Side chains at the interface of an antibody and a bacterial phosphatase-family protein

The starting design is an antibody Fv, a heavy and a light variable domain, with no settled position on its target, a bacterial phosphotyrosine protein phosphatase I domain-containing protein. All structures and outcomes here are computed predictions, and none is a laboratory measurement.

Target sequence: MNSLFICSRNQWRSPTAERVFAVGYGISTRSAGTSKHAKHRISAKDIAWADMIFVMEQKHKQNIKEKFPNQLQHKKVMVLDIPDDYHYMDEELIEILTEAMQPYLP

Starting design: VH: QVQLVQSGAEVKKPGASVKVSCKASGYTFTSHFMHWVRQAPGQGLEWMGRIQPNSDLTKYAPRLQDRVTMTRDTSTSTVYMELSSLRSEDTAVYYCARGDGGTIGYWGQGTTVTVSS VL: DVVMTQSPLSLPVTLGQPASISCKSSQSLVAYDGITLLNWFQQRPGQSPRRLIYWASERDSGVPDRFSGSGSGTDFTLKISRVEAEDVGVYYCMQSIQYPLTFGQGTRLEIK

Co-folded model of the target and the binder:
């Protein structure tokens, strides 16, 4: 399962998810951001690669649907509702990501 | 147009409790921490703790953890800070402040709490 | 706890001249991913604090470009290139690398 994690800046939430679920759960992961200041800006190539797309907030889902309407036509986009205030690999962030991802993990 | 509107000033006696509210608007309430910071008269800033409104997880300053409780009501987009067993040194302006970028961002107007005998 | 030490505590400045405020932390503020979690706030007289700088050097939205932050590790500086009357107030550094979040003592900037 190719899982794409998306937040705004691709600094903390989505890179944490990328690392945690690639190592602990044996799935293929990537992360990207919606902001022009993102560490890795989301691309159509990322969307094509993904089987499932996980965004941290509803605004991210809206943003990517506006930017990539054709590429998302047959893709599932799940909103995890993860606050924007955790830094990378925060233990509480890992806990809430793991809880939110449980229905989708092998 | 983020807005954080706090409840009004309070006067309390030592040993009482105070509960300050902070109503948020202009953003998705559950997407950001809410911090509480206080400032005694003529003094600097002291971080009291924060709450994650989505899952009600809290972190408190160790100095205050036995006396402070933070809660939220997602239906009204409101965070509450309660400080018990009040002392004269708890006299301060209490600020709520929204998290942003792994730090504190936008601040409320402040609530003056006066503890006097 | 991470101790944050500011200097000077009082800073009289002539209007139009530069100002510089130092902040030192008792330990590195560089996070796992290389981001430096040092922040600067301005509190004008009678007002709530306002964020100026985050991640040591990133200017917050709406902050004039005469404000700049620099430094790394444990030593940080806030600079105002040309002080204006509206810059009067107290400036605080704060670390957000670990709980509890801690502030410097504050630097009172005044026009002389």
């Amino acid at each position: 399962m190719n899982s794409l994690f998306i937040c705004s800046r691709n600094q903390w939430r989505s890179p944490t998810a990328e690392r945690v679920f690639a190592v602990g759960y044996g799935i293929s992961t990537r992360s990207a951001g919606t902001s022009k200041h993102a560490k890795h800006r989301i691309s159509a190539k990322d969307i094509a690669w993904a089987d499932m797309i996980f965004v941290m907030e509803q605004k991210h889902k809206q943003n990517i649907k506006e930017k990539f309407p054709n590429q998302l036509q047959h893709k599932k986009v799940m909103v995890l509702d993860i606050p924007d205030d955790y830094h990378y690999m925060d233990e509480e962030l890992i806990e809430i990501l793991t809880e939110a991802m449980q229905p989708y993990l092998p | 147009q983020v807005q954080l509107v706090q409840s009004g000033a309070e006067v309390k006696k030592p040993g009482a409790s105070v509960k300050v509210s902070c109503k948020a608007s202009g953003y998705t309430f559950t997407s950001h921490f809410m911090h509480w910071v206080r400032q005694a008269p003529g003094q600097g800033l002291e971080w009291m703790g924060r709450i994650q409104p989505n899952s009600d997880l809290t972190k408190y300053a160790p100095r205050l953890q036995d006396r402070v409780t933070m809660t939220r009501d997602t239906s009204t987009s409101t965070v509450y800070m309660e400080l018990s067993s009040l002392r004269s040194e708890d006299t301060a302006v209490y600020y709520c402040a929204r998290g942003d970028g792994g730090t504190i961002g936008y601040w409320g107007q402040g609530t003056t709490v006066t503890v006097s005998s | 706890d991470v101790v944050m030490t500011q200097s000077p505590l009082s800073l009289p400045v002539t209007l139009g001249q530069p100002a510089s405020i130092s902040c030192k932390s008792s330990q590195s503020l560089v996070a796992y991913d290389g981001i430096t979690l040092l922040n600067w706030f301005q509190q004008r007289p009678g007002q709530s604090p306002r964020r100026l700088i985050y991640w040591a050097s990133e200017r917050d939205s709406g902050v004039p470009d005469r404000f700049s932050g620099s430094g790394s590790g444990t030593d940080f500086t806030l600079k105002i290139s040309r002080v204006e009357a509206e810059d009067v107030g107290v400036y605080y550094c704060m670390q957000s690398i670990q709980y509890p979040l801690t502030f410097g003592q504050g630097t009172r900037l005044e026009i002389k």

Numbering runs sequentially along each chain and follows no antibody scheme. Antibody residues are marked heavy or light, and all others belong to the target.

After heavy S55Y, predicted affinity for the target is greatly improved. With serine at this CDR-H2 position the antibody cannot be placed reliably, whereas the tyrosine rests against target P83 and I96. A broad aromatic ring can cover nonpolar surface beyond a serine's reach, which probably helps anchor the loop. This mutant becomes the best design so far.

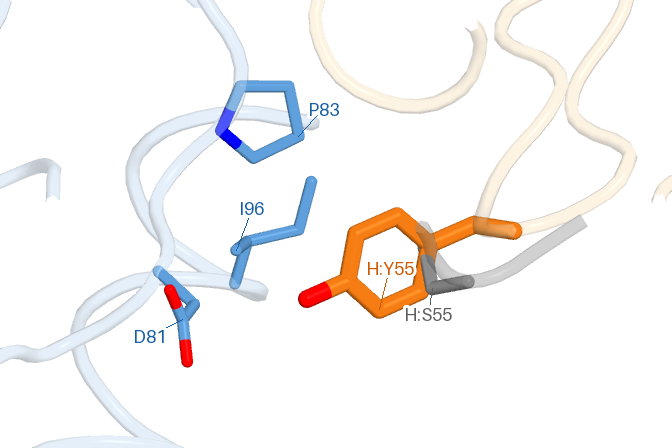
Heavy S55Y beside target D81, P83 and I96, with the old side chain gray, the new one orange and target residues blue. Each close-up shows one of several predicted models, with close polar atoms joined by dashes; some don't hold up in repeat predictions, and the text doesn't count them.

Judged against the best design so far, the mutant with heavy D100P and heavy G102P has a far looser predicted hold. Both original CDR-H3 residues form backbone hydrogen bonds, heavy D100 to target D85 and heavy G102 to H87, and with the prolines no clear binding arrangement remains. Proline restricts the backbone and lacks an amide hydrogen, so the pair may distort the loop, though neither can be blamed individually. Both are set aside.

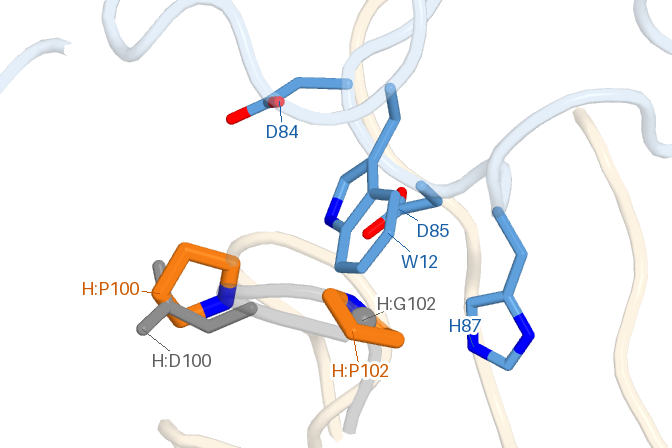
Heavy D100P and heavy G102P near target W12, D84, D85 and H87.

With heavy Q52L, the modelled complex seems much more loosely bound. The CDR-H2 glutamine lies against target P83 and Y86, while the leucine mutant has no dependable placement. Leucine branches earlier and has no polar tip, so either shape or polarity could explain the loss. Glutamine stays.

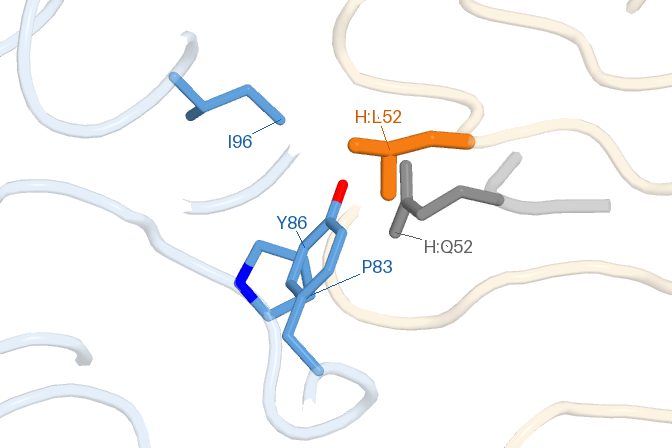
Heavy Q52L with target P83, Y86 and I96.

Predicted affinity after heavy F33Q and light Y32G is sharply reduced. Heavy F33, in CDR-H1, presses against target D85 and Y86 and hydrogen-bonds to D85 through its backbone. Light Y32, in CDR-L1, covers Y88 and M89. Without these rings the docking becomes uncertain, plausibly because both chains give up packing surface at once. Neither mutation is kept.

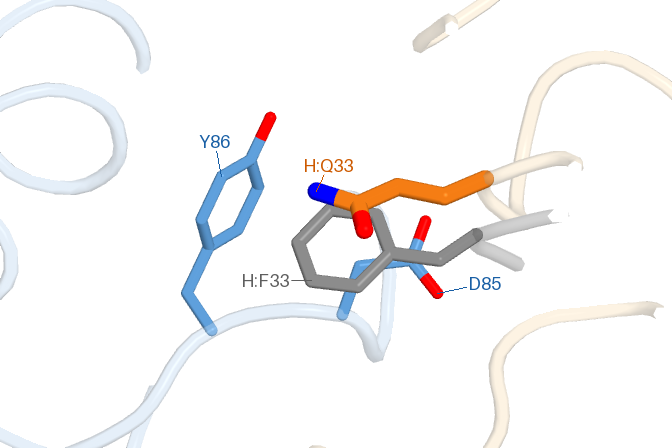
Heavy F33Q beside target D85 and Y86.

Compared with the best design so far, the mutant carrying heavy Q52M and light L37W is expected to hold far more loosely. Heavy Q52 meets target P83 and Y86, and light L37 in CDR-L1 meets W12, but the mutant has no trustworthy interface to inspect. The missing amide, the bulky tryptophan or both may be responsible. The pair is dropped.

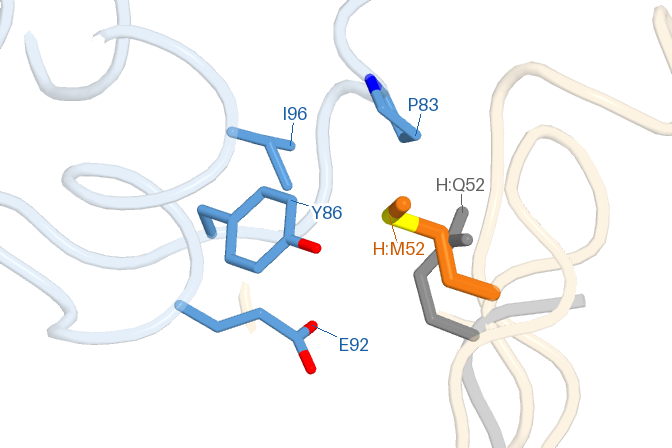
Heavy Q52M with target P83, Y86, E92 and I96.

With heavy R50Y and heavy K59H, the computed complex seems much less tightly bound. In CDR-H2, heavy R50 forms a salt bridge with E92 on a target helix, and heavy K59 grazes the same glutamate. The mutant finds no settled position. Tyrosine is neutral and histidine mostly so, which suggests a cost for withdrawing positive charge from this acidic spot. Both original residues stay.

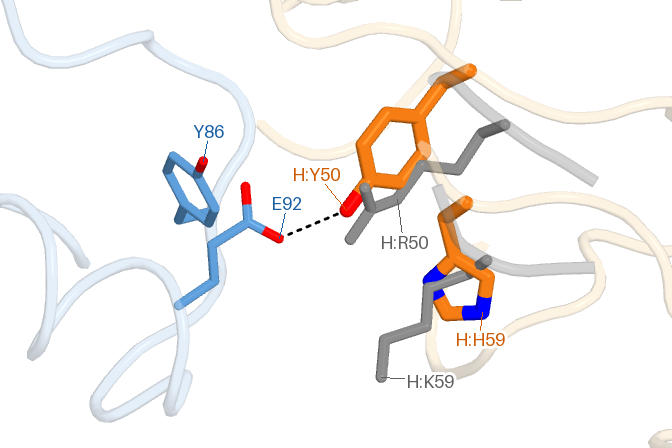
Heavy R50Y and heavy K59H near target Y86 and E92.

After heavy K59T alone, predicted affinity is greatly reduced. The lysine only brushes target E92, and threonine makes no lasting contact. Elsewhere light I35 gains packing against W12, but heavy H32 loses its hydrogen bond to D85 and heavy Q52 its packing against Y86. The lysine, which is retained, may matter through longer-range attraction or by holding the interface in register.

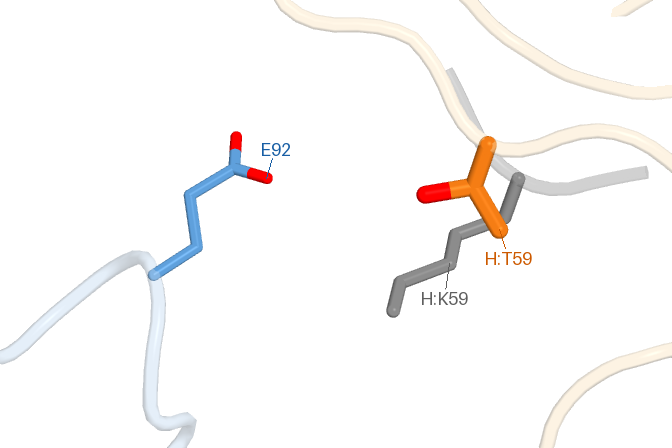
Heavy K59T beside target E92.

Against the best design so far, the heavy G102S mutant's predicted hold is looser. Serine touches target W12 but gives up glycine's backbone hydrogen bond to H87. Light Y32 gains a hydrogen bond to R19, while heavy H32 loses its packing against D84 and its bond to D85, and light L37 leaves W12. Even a small side chain here appears to shift both chains, and the mutation is not kept.

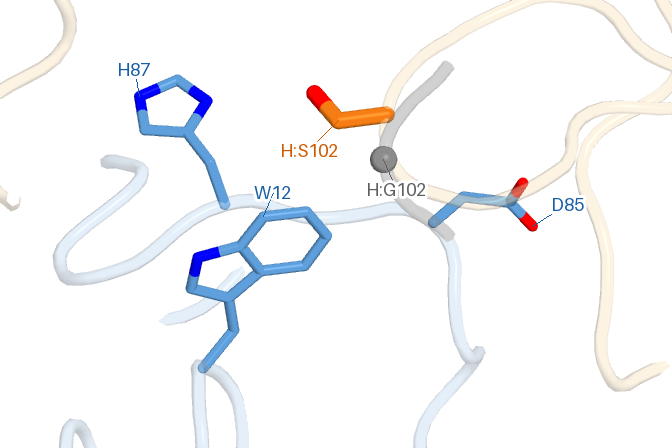
Heavy G102S with target W12, D85 and H87.

With heavy N54Q and light A31L, the modelled complex seems more tightly bound. Neither original residue touches the target consistently. The longer heavy Q54 now reaches P83 from CDR-H2, and light L31 in CDR-L1 lies against the rings of W12 and H87, although light L37 loses W12. New hydrogen bonds join heavy S31 to E57, heavy Q52 to Y86 and heavy Y55 to the backbone of D81. Extra reach probably fills gaps, but the two contributions cannot be separated. Both mutations enter the best design so far.

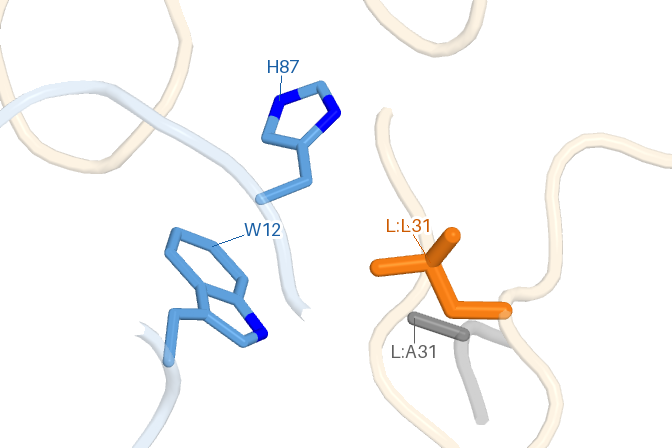
Light A31L beside target W12 and H87.

Expected affinity after heavy F33L and heavy Q52N is much lower. Leucine preserves the phenylalanine's contacts with target D85 and Y86. The shorter asparagine still hydrogen-bonds to Y86 but no longer packs against it or P83. Heavy G101 gains a backbone bond with D84, while heavy S31 loses its bonds to E57 and D84 and heavy H32 its packing against D84. Thinner packing and a loosened CDR-H1 may explain the loss, and the pair is discarded.

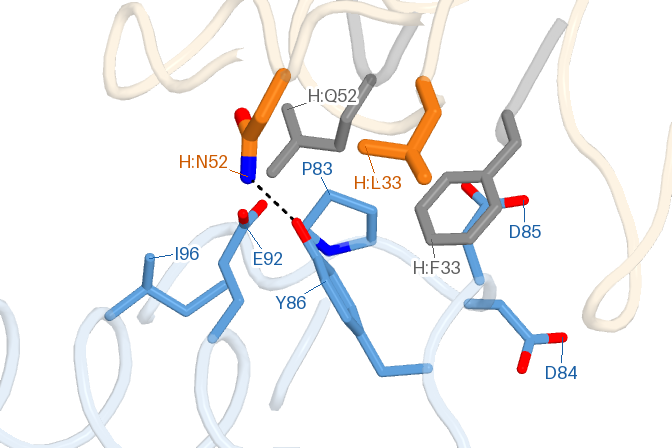
Heavy F33L and heavy Q52N among target P83, D84, D85, Y86, E92 and I96.

Relative to the best design so far, the mutant with heavy R50A and light L31M has a far weaker computed grip. Beforehand, the arginine pairs with target E92 and the leucine covers W12 and H87. Afterward, the antibody's position is unresolved. Alanine cannot form a salt bridge, which is a likely cause, although the more flexible methionine may contribute. Neither is carried forward.

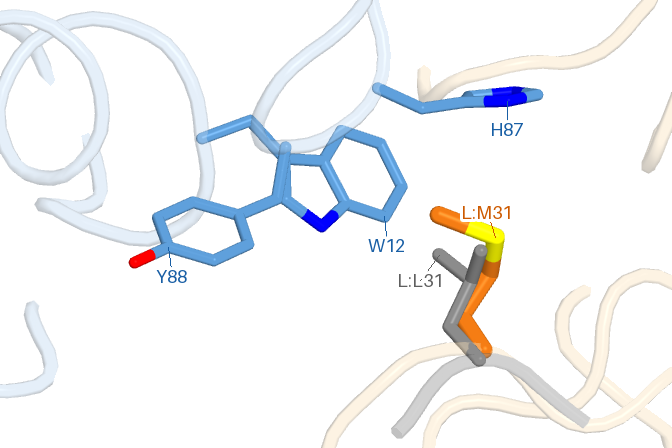
Light L31M, laid onto the earlier design's pose, near target W12, H87 and Y88.

With light E58N, the predicted complex seems more loosely bound. Neither glutamate nor asparagine at this CDR-L2 position makes a persistent contact with the target, so the contacts do not explain the result. Glutamate stays.

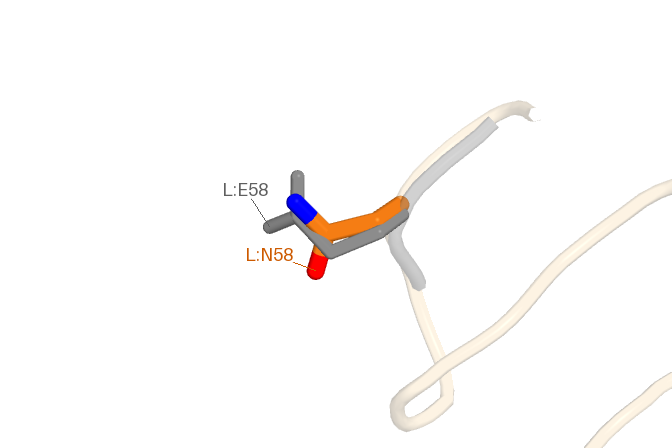
Light E58N, with no target residue close enough to be drawn.

After heavy Q52F, predicted affinity falls steeply. Glutamine both packs against target P83 and Y86 and hydrogen-bonds to Y86, whereas the phenylalanine mutant cannot be docked with confidence. Its ring cannot supply that bond and may crowd the site. As with leucine, a nonpolar replacement fares poorly, and glutamine is retained.

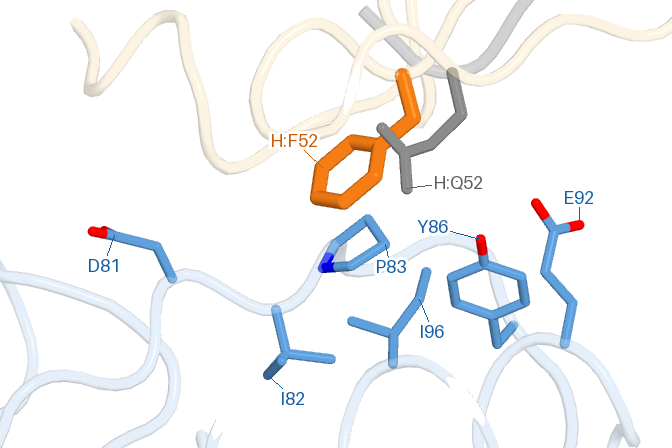
Heavy Q52F among target D81, I82, P83, Y86, E92 and I96.

Judged against the best design so far, the mutant with heavy F33H and heavy R50K has a much looser modelled hold. The original contacts, phenylalanine with target D85 and Y86 and arginine with E92, give way to an ill-defined interface. Histidine keeps a ring but is smaller and more polar, and lysine keeps the charge but lacks arginine's flat, hydrogen-bonding guanidinium group. Resemblance is apparently not enough for at least one of them, and both are dropped.

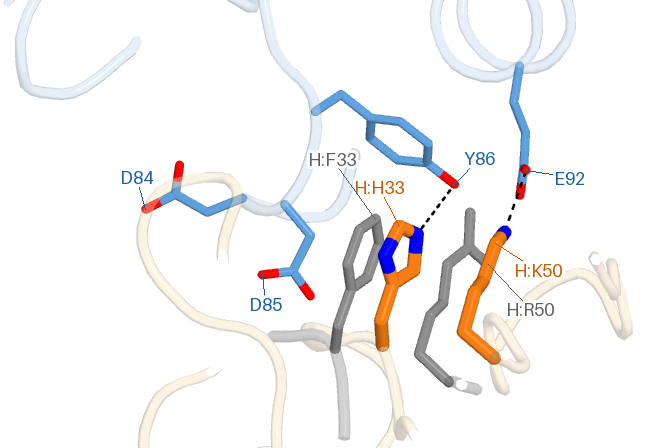
Heavy F33H and heavy R50K near target D84, D85, Y86 and E92.

With heavy F33L alone, the computed complex seems far more loosely bound. Phenylalanine sits against target D85 and Y86, while this mutant has no reliable placement, suggesting that the flat ring offers more than hydrophobicity. The contacts do not explain why the same leucine held its place when paired with heavy Q52N, but both mutants fare badly. Phenylalanine stays.

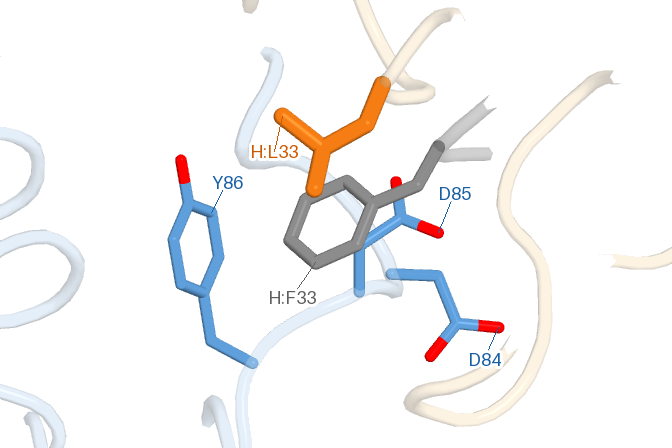
Heavy F33L beside target D84, D85 and Y86.

Predicted affinity after heavy G99L and light L37W is greatly reduced. Heavy G99 in CDR-H3 just skims target D85, and light L37 by now rests against H87. Enlarging both leaves the binding arrangement uncertain, perhaps through crowding. Light L37W has appeared in two poor mutants but never alone, so its own effect is unknown. Neither mutation is kept.

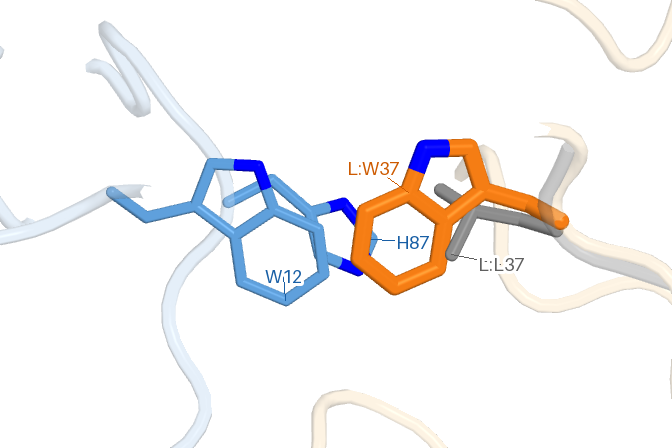
Light L37W, laid onto the earlier design's pose, beside target W12 and H87.

Compared with the best design so far, the mutant with heavy G102P and light I97Q has a firmer predicted hold. Proline exchanges glycine's backbone bond to target H87 for packing against W12 and H87. In CDR-L3, light Q97 makes a backbone hydrogen bond to H87, which isoleucine hardly reached. The backbone bond to D85 passes from heavy D100 to heavy G101, while W12 loses its packing with light L31 and its hydrogen bond with light D33.

Proline often sits well against aromatic rings, which may outweigh these losses, though credit belongs to the pair. The earlier double-proline result may therefore reflect heavy D100P or the different surrounding sequence. This mutant becomes the best design so far.

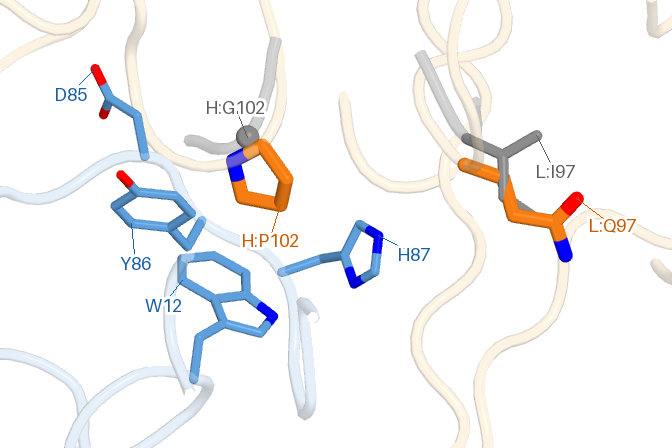
Heavy G102P and light I97Q with target W12, D85, Y86 and H87.

With heavy Q52E and heavy P102G, the modelled complex seems more loosely bound. Glutamate packs against target P83 and Y86 but lacks glutamine's hydrogen bond to Y86, and it brings negative charge toward an acidic surface. Glycine trades proline's packing for the old backbone bond to H87. The earlier contacts of heavy D100, light L31 and light D33 return, while light Q97 loses its bond to H87 and heavy H32 its packing against D85. Either mutation could account for the decline, and neither is kept.

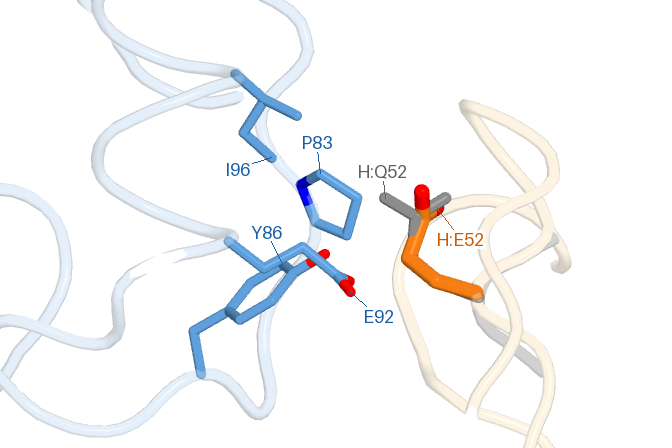
Heavy Q52E with target P83, Y86, E92 and I96.

The best design overall carries heavy N54Q, heavy S55Y, heavy G102P, light A31L and light I97Q. It ranks far above the start in predicted binding, and its interface is modelled with confidence.

Final design: VH: QVQLVQSGAEVKKPGASVKVSCKASGYTFTSHFMHWVRQAPGQGLEWMGRIQPQYDLTKYAPRLQDRVTMTRDTSTSTVYMELSSLRSEDTAVYYCARGDGPTIGYWGQGTTVTVSS VL: DVVMTQSPLSLPVTLGQPASISCKSSQSLVLYDGITLLNWFQQRPGQSPRRLIYWASERDSGVPDRFSGSGSGTDFTLKISRVEAEDVGVYYCMQSQQYPLTFGQGTRLEIK

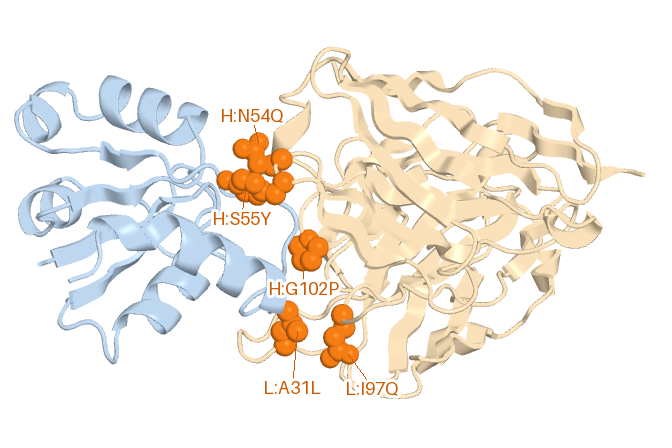
The whole final complex, with the target pale blue, the binder pale orange and the side chains that differ from the start as orange spheres.

The predictions favor a binder that follows the target loop from D81 to Y88, offering hydrogen bonds to its aspartates and packing to its rings. Heavy S31, heavy H32 and heavy F33 hold the stretch from D84 to Y86, with phenylalanine preferred to leucine. Tyrosine at heavy 55, covering P83 and I96, is the clearest single gain. Beside it, heavy 52 does best as glutamine, which combines reach with a neutral polar tip, and arginine at heavy 50 and lysine at heavy 59 are favored near E92.

Around target W12 and H87, the predictions favor proline at heavy 102 together with glutamine at light 97. Leucine at light 31 also meets H87, and is favored jointly with glutamine at heavy 54, over P83. Light Y32, light L37 and light W55 complete the packing against Y88, H87, Q11 and W12. The predictions argue against nonpolar residues at heavy 52, removing the ring at heavy 33, withdrawing positive charge near E92, serine at heavy 102 and prolines at heavy 100 and heavy 102 together. They also caution against treating residues with little or no direct contact, such as heavy K59 and light E58, as free to change.